# Substitutions in a nanobody modelled against thioredoxin

The target was thioredoxin: MSFQEPKNLSEFQALINQDKLVIVDFHATWCGPCKLIAPKLKNFAESYTDVVFAKVDVDEVPDVAGEYQVRAMPTIMYFKNGQKLDEVVGANVKSIEDKLKALTA

The starting nanobody, numbered sequentially along its chain, was: QVQLQESGGGLVQAGGSLRLSCAASGYTFSINIYAWYRQAPGKEREFVAAIDTGGSTFYADSVKGRFTISRDNAKNTVYLQMNSLKPEDTAVYYCAALQLGTSVVIRYWGQGTQVTVSS

Modelled complex:
């Protein structure tokens, strides 16, 4: 399953304005904990097929990272119909899946 | 918990030199990397240089050989010596501090200092 990779704020806004749950991984190439959770998120994408998975590199897409004031990585944000529903800060895989379950139930 | 204050920006002629300073305060013990970034008008913010606690330095290709990052641990201050400046170096320069934890990393930003290189 490939993750969506919006390249600017316009693409990001279009992505989160779906009538589907959109989960976004805010990460950086220098972020060790980001690398630890990446395989787990890939597994979730295979299990939660009705959920749109995306990732945003905070250095490659700084307008999006700035809009959502992301300073801590990884930060996982959940969106639907253009609205932020929830977030998890840090490499907490259990919390990430718990919120996935709550938001898809 | 970490505050960064840049200084030393200004107007300089092409070929000239400028030294930027970044004074760090707060719980600086937890910071693993200090870095400089820059953002030119209408451009994306880009990495310039970084220095870790062991003194290892890293540079963007566009500044290698011209810029030198250093730190003075006693003063909690990071420096960017910029030599052979070009008009393309015109930007707001930001200091950043990275706290590298096992489950989360945090990047703190300074307010920025303007560098303008005239031709």
């Amino acid at each position: 399953m490939s993750f969506q990779e919006p390249k600017n704020l316009s693409e990001f806004q279009a992505l989160i304005n779906q009538d589907k749950l959109v989960i976004v991984d805010f990460h950086a190439t220098w972020c060790g904990p980001c690398k630890l959770i990446a395989p787990k998120l890939k597994n979730f994408a295979e299990s939660y097929t009705d959920v749109v998975f995306a990732k945003v590199d905070v250095d490659e897409v700084p307008d999006v990272a700035g809009e959502y004031q992301v300073r801590a990585m990884p930060t996982i944000m959940y969106f639907k119909n253009g609205q932020k529903l929830d977030e998890v800060v840090g490499a907490n895989v259990k919390s990430i899946e718990d919120k996935l379950k709550a938001l898809t139930a | 918990q970490v505050q960064l204050q840049e200084s030393g920006g200004g107007l300089v002629q092409a070929g000239g030199s400028l030294r930027l300073s970044c004074a760090a305060s707060g719980y600086t013990f937890s910071i693993n990397i200090y870095a400089w970034y820059r953002q030119a008008p209408g451009k994306e913010r880009e990495f310039v240089a970084a220095i870790d606690t062991g003194g290892s330095t890293f540079y963007a290709d566009s500044v290698k050989g011209r810029f030198t990052i250093s730190r003075d641990n006693a003063k909690n201050t990071v420096y960017l010596q910029m030599n052979s400046l070009k008009p393309e170096d015109t930007a707001v320069y930001y200091c950043a501090a990275l706290q590298l934890g096992t489950s989360v990393v945090i990047r703190y930003w300074g307010q920025g200092t303007q560098v303008t290189v005239s031709s």

All structures and binding outcomes described here were predicted computationally, and none was measured.

## The CDR3 segment along target Trp30 and Met73

Candidate 1 put valine in place of Thr102, aspartate in place of Ser103 and methionine in place of Arg107, all in the binder's CDR3 loop. Thr102 had grazed target Pro33 and Leu36, and Ser103 had shared a backbone hydrogen bond with target Ala91. Arg107 had rested against target Trp30, formed a salt bridge with target Asp59 and bonded backbone to backbone with target Arg71. Predicted binding was much weaker. No reliable pose emerged; methionine cannot keep the salt bridge, which may have contributed. The starting design remained the incumbent, the best design so far and the basis for the next candidate.

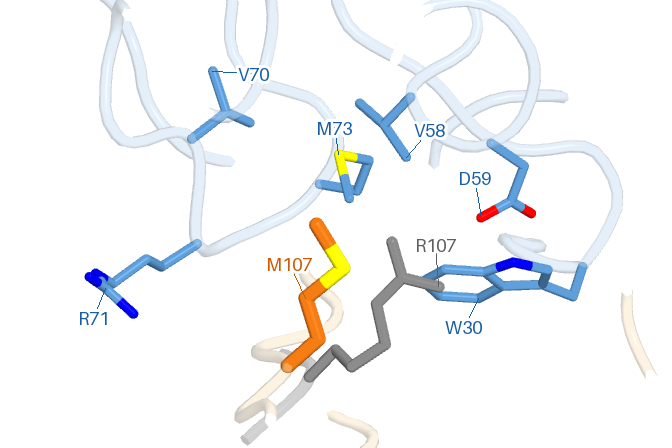
Methionine in place of binder Arg107 is shown with target Trp30, Asp59 and Arg71, with the old side chain gray, the new one orange and the target's residues blue. In every panel, a dashed line is a polar contact in that particular model; a bond that most other predictions lack is treated as absent in the text.

Candidate 2 carried arginine in place of Leu98 and alanine in place of Val105. Both original residues had touched target Trp30. Val105 had also lain against target Cys31, Pro33 and Met73, with a backbone hydrogen bond to the last. Predicted affinity fell sharply, and the binder could not be placed with confidence. A charge at a nonpolar contact or the loss of hydrophobic surface could have been responsible.

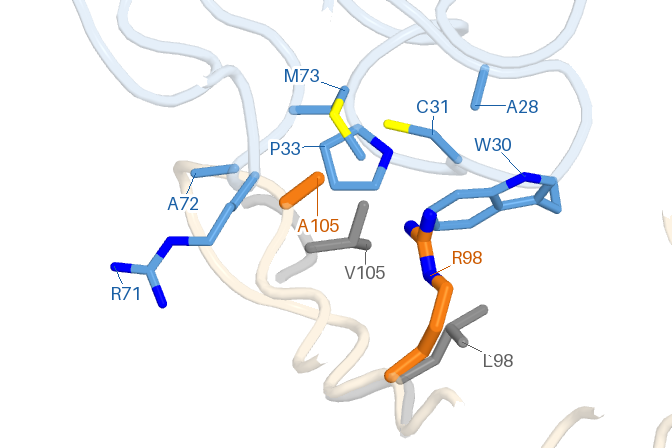
Binder Ala105 and Arg98 are laid onto the incumbent's pose, with target Trp30, Cys31, Pro33 and Met73.

Candidate 3 combined aspartate in place of Ser103, alanine in place of Val105 and methionine in place of Arg107. The original residues had made the backbone hydrogen bonds to target Ala91, Met73 and Arg71, respectively. The result was a large predicted loss, with no dependable pose. Such bonds need no particular side chain, but side chains may have helped hold the loop in position to form them.

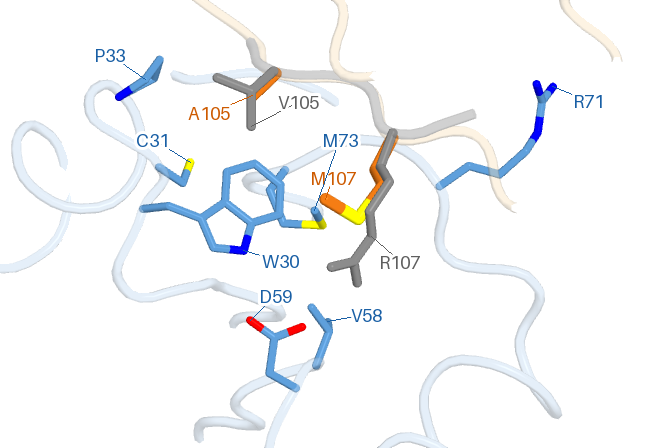
Binder Ala105 and Met107 appear with target Trp30, Cys31, Asp59 and Met73.

Candidate 4 had valine in place of Leu98, isoleucine in place of Ser103 and tyrosine in place of Val105. On the target, Leu98 had met Trp30, Ser103 had bonded to Ala91, and Val105 had sat among Trp30, Cys31, Pro33 and Met73. Computed binding went down steeply. The pose was uncertain, so crowding by the bulky tyrosine was only a possible explanation.

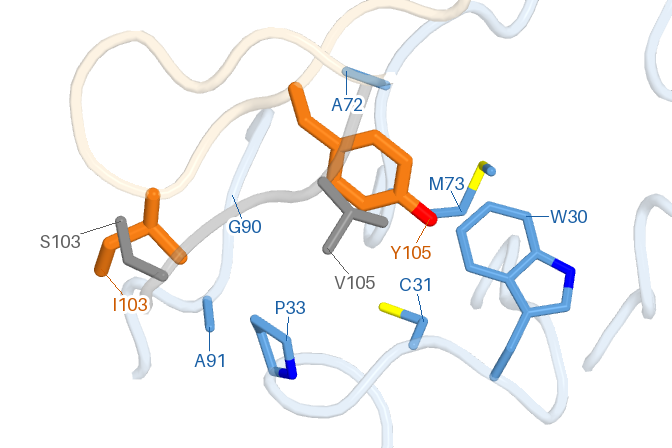
Binder Tyr105 and Ile103 appear with target Trp30, Pro33, Met73 and Ala91.

Candidate 5 introduced isoleucine in place of Val104, alanine in place of Val105 and phenylalanine in place of Arg107. Val104 had leaned on target Ala72 and Gly90, while the other two had shared target Trp30. Predicted affinity was far lower, and no clear binding mode was found. Phenylalanine offers nonpolar surface but cannot pair with target Asp59, one plausible cost among the three substitutions.

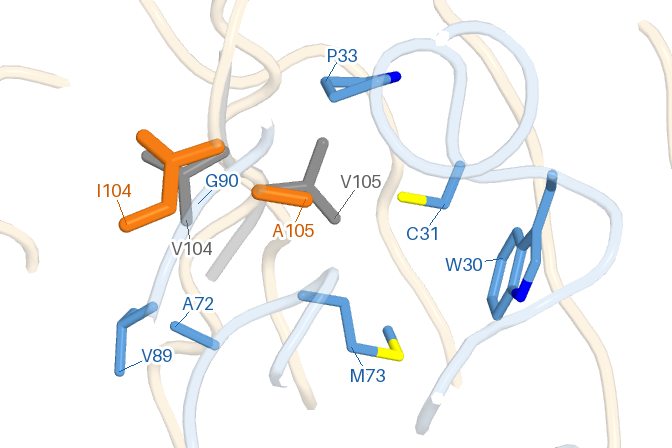
Binder Ala105 and Ile104 are shown with target Trp30, Cys31, Ala72 and Gly90.

## The surface around target Ala72 and Gly90

Candidate 6 used methionine in place of Thr102, which had brushed target Pro33 and Leu36, and tyrosine in place of Val104, which had covered target Ala72 and Gly90. Predicted binding was weaker. Met102 only skimmed target Pro33, and Tyr104 made glancing contacts with target Pro33, Met73, Pro74 and Gly90. Binder Ser103 gained packing against target Ala91, while Val105 lost its packing against target Met73. The aromatic ring probably fitted this surface less closely than the compact valine, although its effect was not isolated.

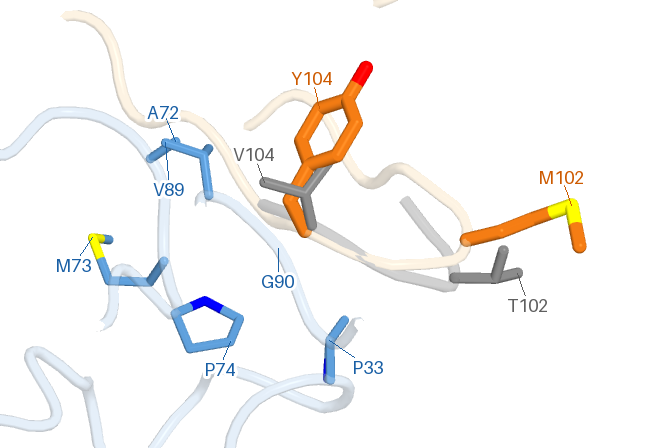
Binder Tyr104 and Met102 are shown with target Pro33, Ala72, Pro74 and Gly90.

Candidate 7 paired histidine in place of Leu98, a neighbour of target Trp30, with isoleucine in place of Val104, a neighbour of target Ala72 and Gly90. A large predicted loss followed. Without a trustworthy pose, the contacts offered no explanation.

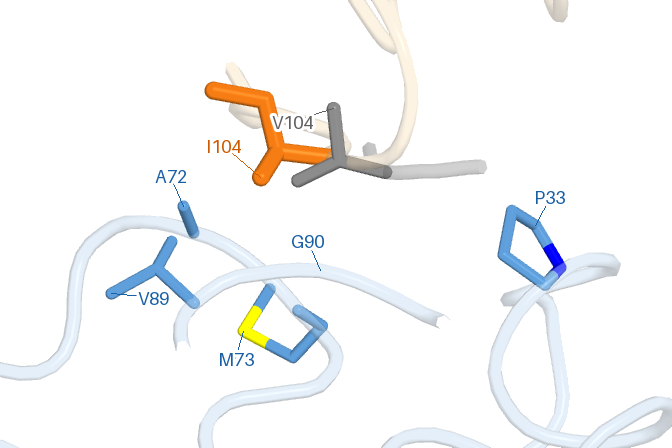
Isoleucine in place of binder Val104 appears with target Ala72, Val89 and Gly90.

Candidate 8 had arginine in place of Leu98, threonine in place of Ser103 and proline in place of Val104. Between them, the old residues had engaged target Trp30, Ala91, Ala72 and Gly90. Computed binding went down. The nanobody adopted a different pose, in which Arg98 formed a salt bridge with target Asp50 and hydrogen bonds to the side chain and backbone of target Thr104. Binder Thr103 lightly touched target Thr49, and binder Pro104 had no consistent partner. Proline restricts the backbone and may have disfavoured the original loop shape, a cost the new polar contacts apparently did not repay.

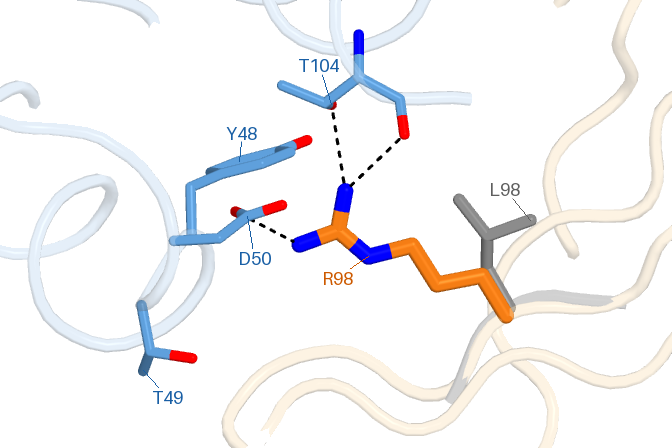
Arginine in place of binder Leu98 is shown with target Thr49, Asp50 and Thr104, with the old binder laid onto the new pose.

## The backbone bonds to target Ala91, Met73 and Arg71

Candidate 9 brought together arginine in place of Leu98, tyrosine in place of Ser103 and alanine in place of Val105. Leu98 and Val105 had both contacted target Trp30, and Ser103 had bonded to target Ala91. Predicted binding was far weaker, and the placement of the binder was unresolved. As in candidate 2, altering two contacts with the tryptophan at once may have been costly.

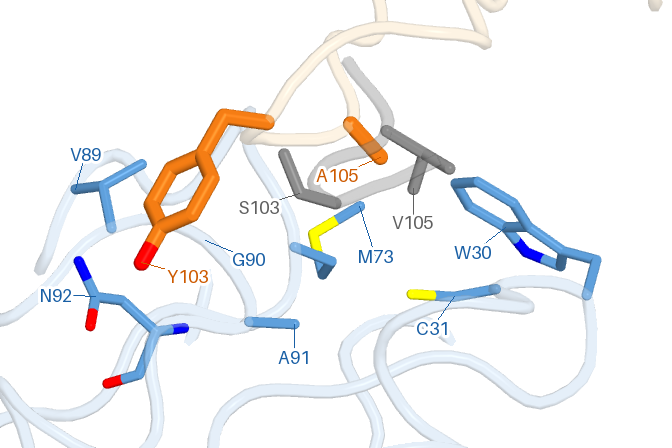
Binder Ala105 and Tyr103 are laid onto the incumbent's pose, with target Trp30, Met73 and Ala91.

Candidate 10 put tyrosine in place of Ser103, histidine in place of Val104 and tyrosine in place of Val105. This stretch had run from target Ala91 past Gly90 and Ala72 to Met73 and Trp30. Predicted affinity dropped greatly. No convincing complex formed, perhaps because three consecutive rings could not lie as close to the target as the smaller residues had.

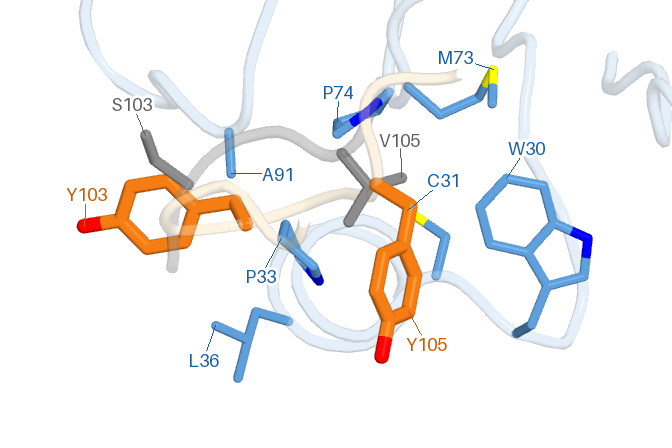
Binder Tyr105 and Tyr103 are laid onto the incumbent's pose, with target Trp30, Pro33, Met73 and Ala91.

Candidate 11 carried alanine in place of Val105 and glutamine in place of Arg107. Both old residues had touched target Trp30, and their backbones had bonded to target Met73 and Arg71, respectively. Predicted affinity was lower, and the pose was unreliable. Glutamine can donate hydrogen bonds but is neutral, so the missing charge opposite target Asp59 was again a possible cause.

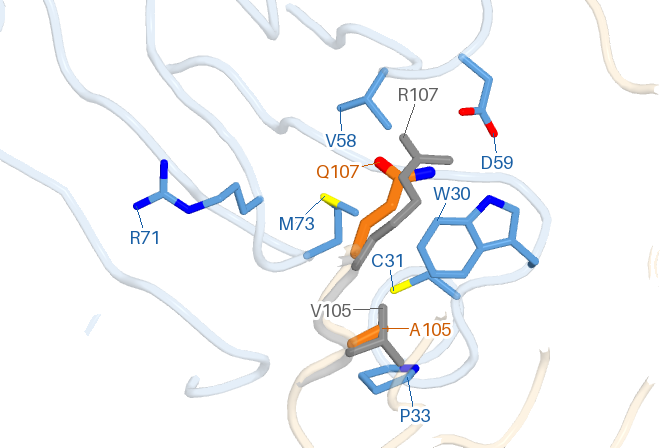
Binder Ala105 and Gln107 appear with target Trp30, Asp59, Arg71 and Met73.

Candidate 12 introduced arginine in place of Ser103, isoleucine in place of Val105 and arginine in place of Tyr108. Ser103 and Val105 had bonded to target Ala91 and Met73, and Tyr108 had just reached target Arg71. Computed binding fell a long way, leaving no well-defined pose. Added bulk at binder positions 103 and 105, or repulsion between Arg108 and target Arg71, might have contributed.

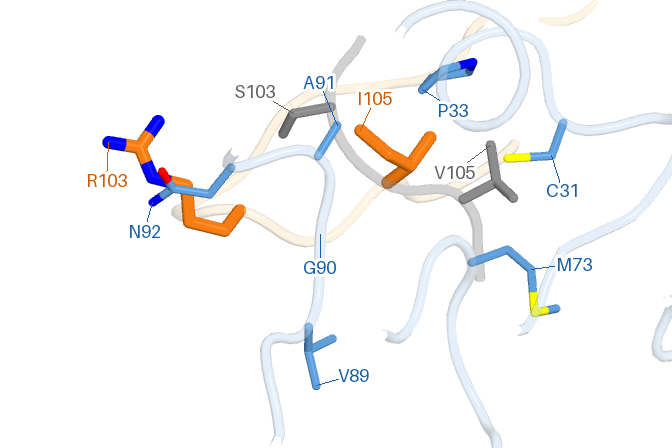
Binder Ile105 and Arg103 appear with target Cys31, Pro33, Met73 and Ala91.

Candidate 13 had aspartate in place of Ser103, threonine in place of Ile106 and methionine in place of Arg107. Ile106 had rested on target Ala72, Ser103 had bonded to target Ala91, and Arg107 had engaged target Trp30, Asp59 and Arg71. The predicted loss was large, and the binder's position was uncertain. Candidates 1 and 3 shared the Asp103 and Met107 pair and fared similarly, which cast suspicion on the pair without separating its members.

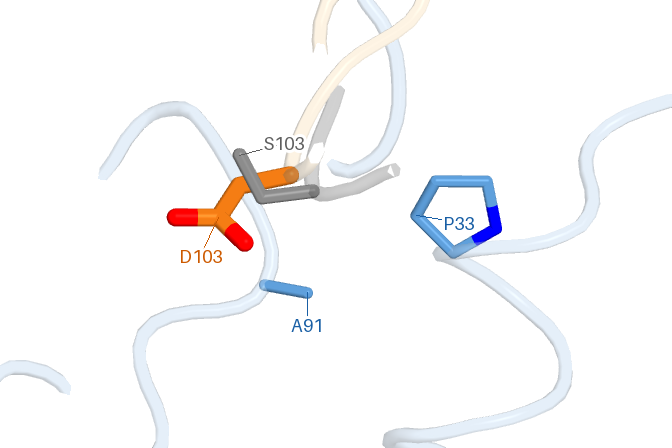
Aspartate in place of binder Ser103 is shown with target Pro33 and Ala91.

## CDR1 and the CDR3 residues around target Trp30

Candidate 14, still built on the starting design, used glutamate in place of Ile33 in CDR1 and isoleucine in place of Leu100 in CDR3. Neither old residue had touched the target consistently. Predicted binding was much stronger, and this candidate became the incumbent, carrying both substitutions forward. The new residues made no steady target contact either, and binder Val105 lost its packing against target Met73. The contacts therefore did not explain the gain; an indirect effect on loop shape was possible.

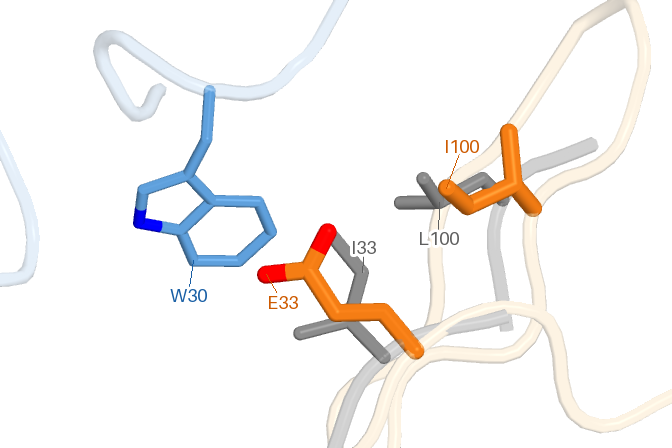
Binder Ile100 and Glu33 are shown with target Trp30.

Candidate 15 added histidine in place of Leu98 and isoleucine in place of Val104 to the new incumbent. Leu98 had lain against target Trp30, and Val104 against target Ala72 and Gly90. Computed binding went down sharply, so the incumbent was kept. Both new residues retained those partners, and binder Val105 regained its packing against target Met73. The contacts gave no evident reason for the loss.

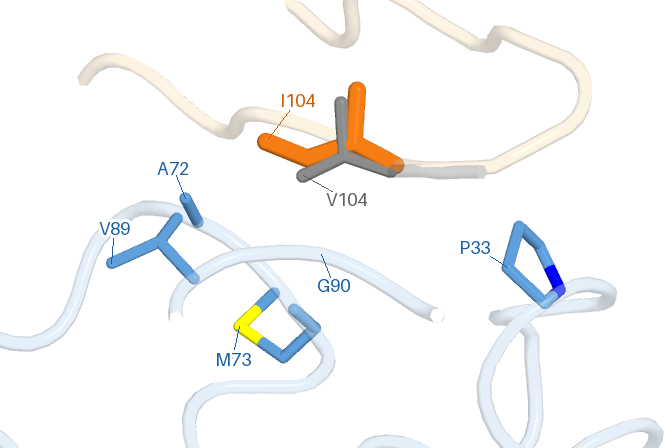
Isoleucine in place of binder Val104 is shown with target Ala72, Met73, Val89 and Gly90.

Candidate 16 combined histidine in place of Leu98, isoleucine in place of Val104 and alanine in place of Val105. The first two old residues had the partners just described, while Val105 had touched target Trp30, Cys31 and Pro33 and bonded to the backbone of target Met73. Predicted affinity was higher, and all three substitutions were kept.

His98 stayed on target Trp30, and Ile104 reached target Val89 as well as Ala72 and Gly90. Ala105 gave up target Pro33 but held its other contacts. In the binder's framework, Tyr37 now met target Asp59, and Glu44 met target Pro62 while approaching the like-charged target Asp63. Only Ala105 distinguished this candidate from candidate 15, so it accounted for the reversal in this background, perhaps by letting the loop settle differently against the target. The benefit may depend on its neighbours, since every earlier combination containing Ala105 had shown a predicted loss.

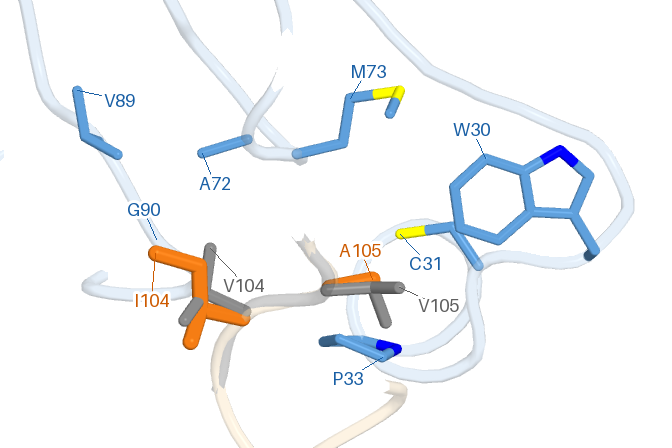
Binder Ala105 and Ile104 appear with target Trp30, Cys31, Met73, Val89 and Gly90.

## The interface as a whole

Candidate 16 was the best design overall, with a confidently modelled interface and much stronger predicted binding than the start. It carried Glu33, His98, Ile100, Ile104 and Ala105, and its sequence was: QVQLQESGGGLVQAGGSLRLSCAASGYTFSINEYAWYRQAPGKEREFVAAIDTGGSTFYADSVKGRFTISRDNAKNTVYLQMNSLKPEDTAVYYCAAHQIGTSIAIRYWGQGTQVTVSS

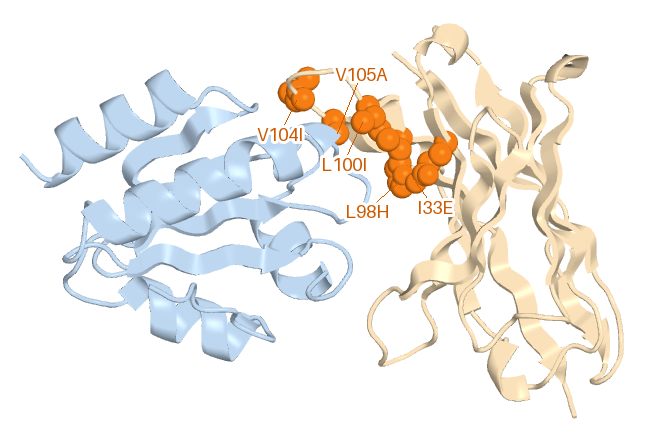
The whole final complex is shown with the target pale blue, the binder pale orange and the side chains that differ from the start as orange spheres.

The predictions favoured a CDR3 whose backbone at positions 103, 105 and 107 bonded to target Ala91, Met73 and Arg71. In the best design, binder His98, Ile100, Ala105 and Arg107 gathered around target Trp30. The aliphatic Ile104 and Ile106 together covered target Ala72, Val89 and Gly90, and the positive charge of Arg107 paired with target Asp59. Framework Tyr37 and Glu44 extended the interface, with Glu44 hydrogen bonding to the backbone of target Asp63 despite their shared charge.

The favoured side chains were serine at binder position 103, a compact nonpolar residue at 105 and arginine at 107, supported by the Glu33 and Ile100 pair. His98 and Ile104 were favoured only alongside Ala105. The predictions disfavoured combinations that placed rings at 104 or 105, enlarged Ser103, put arginine at 98 or removed the charge at 107, although none of those substitutions was tried alone.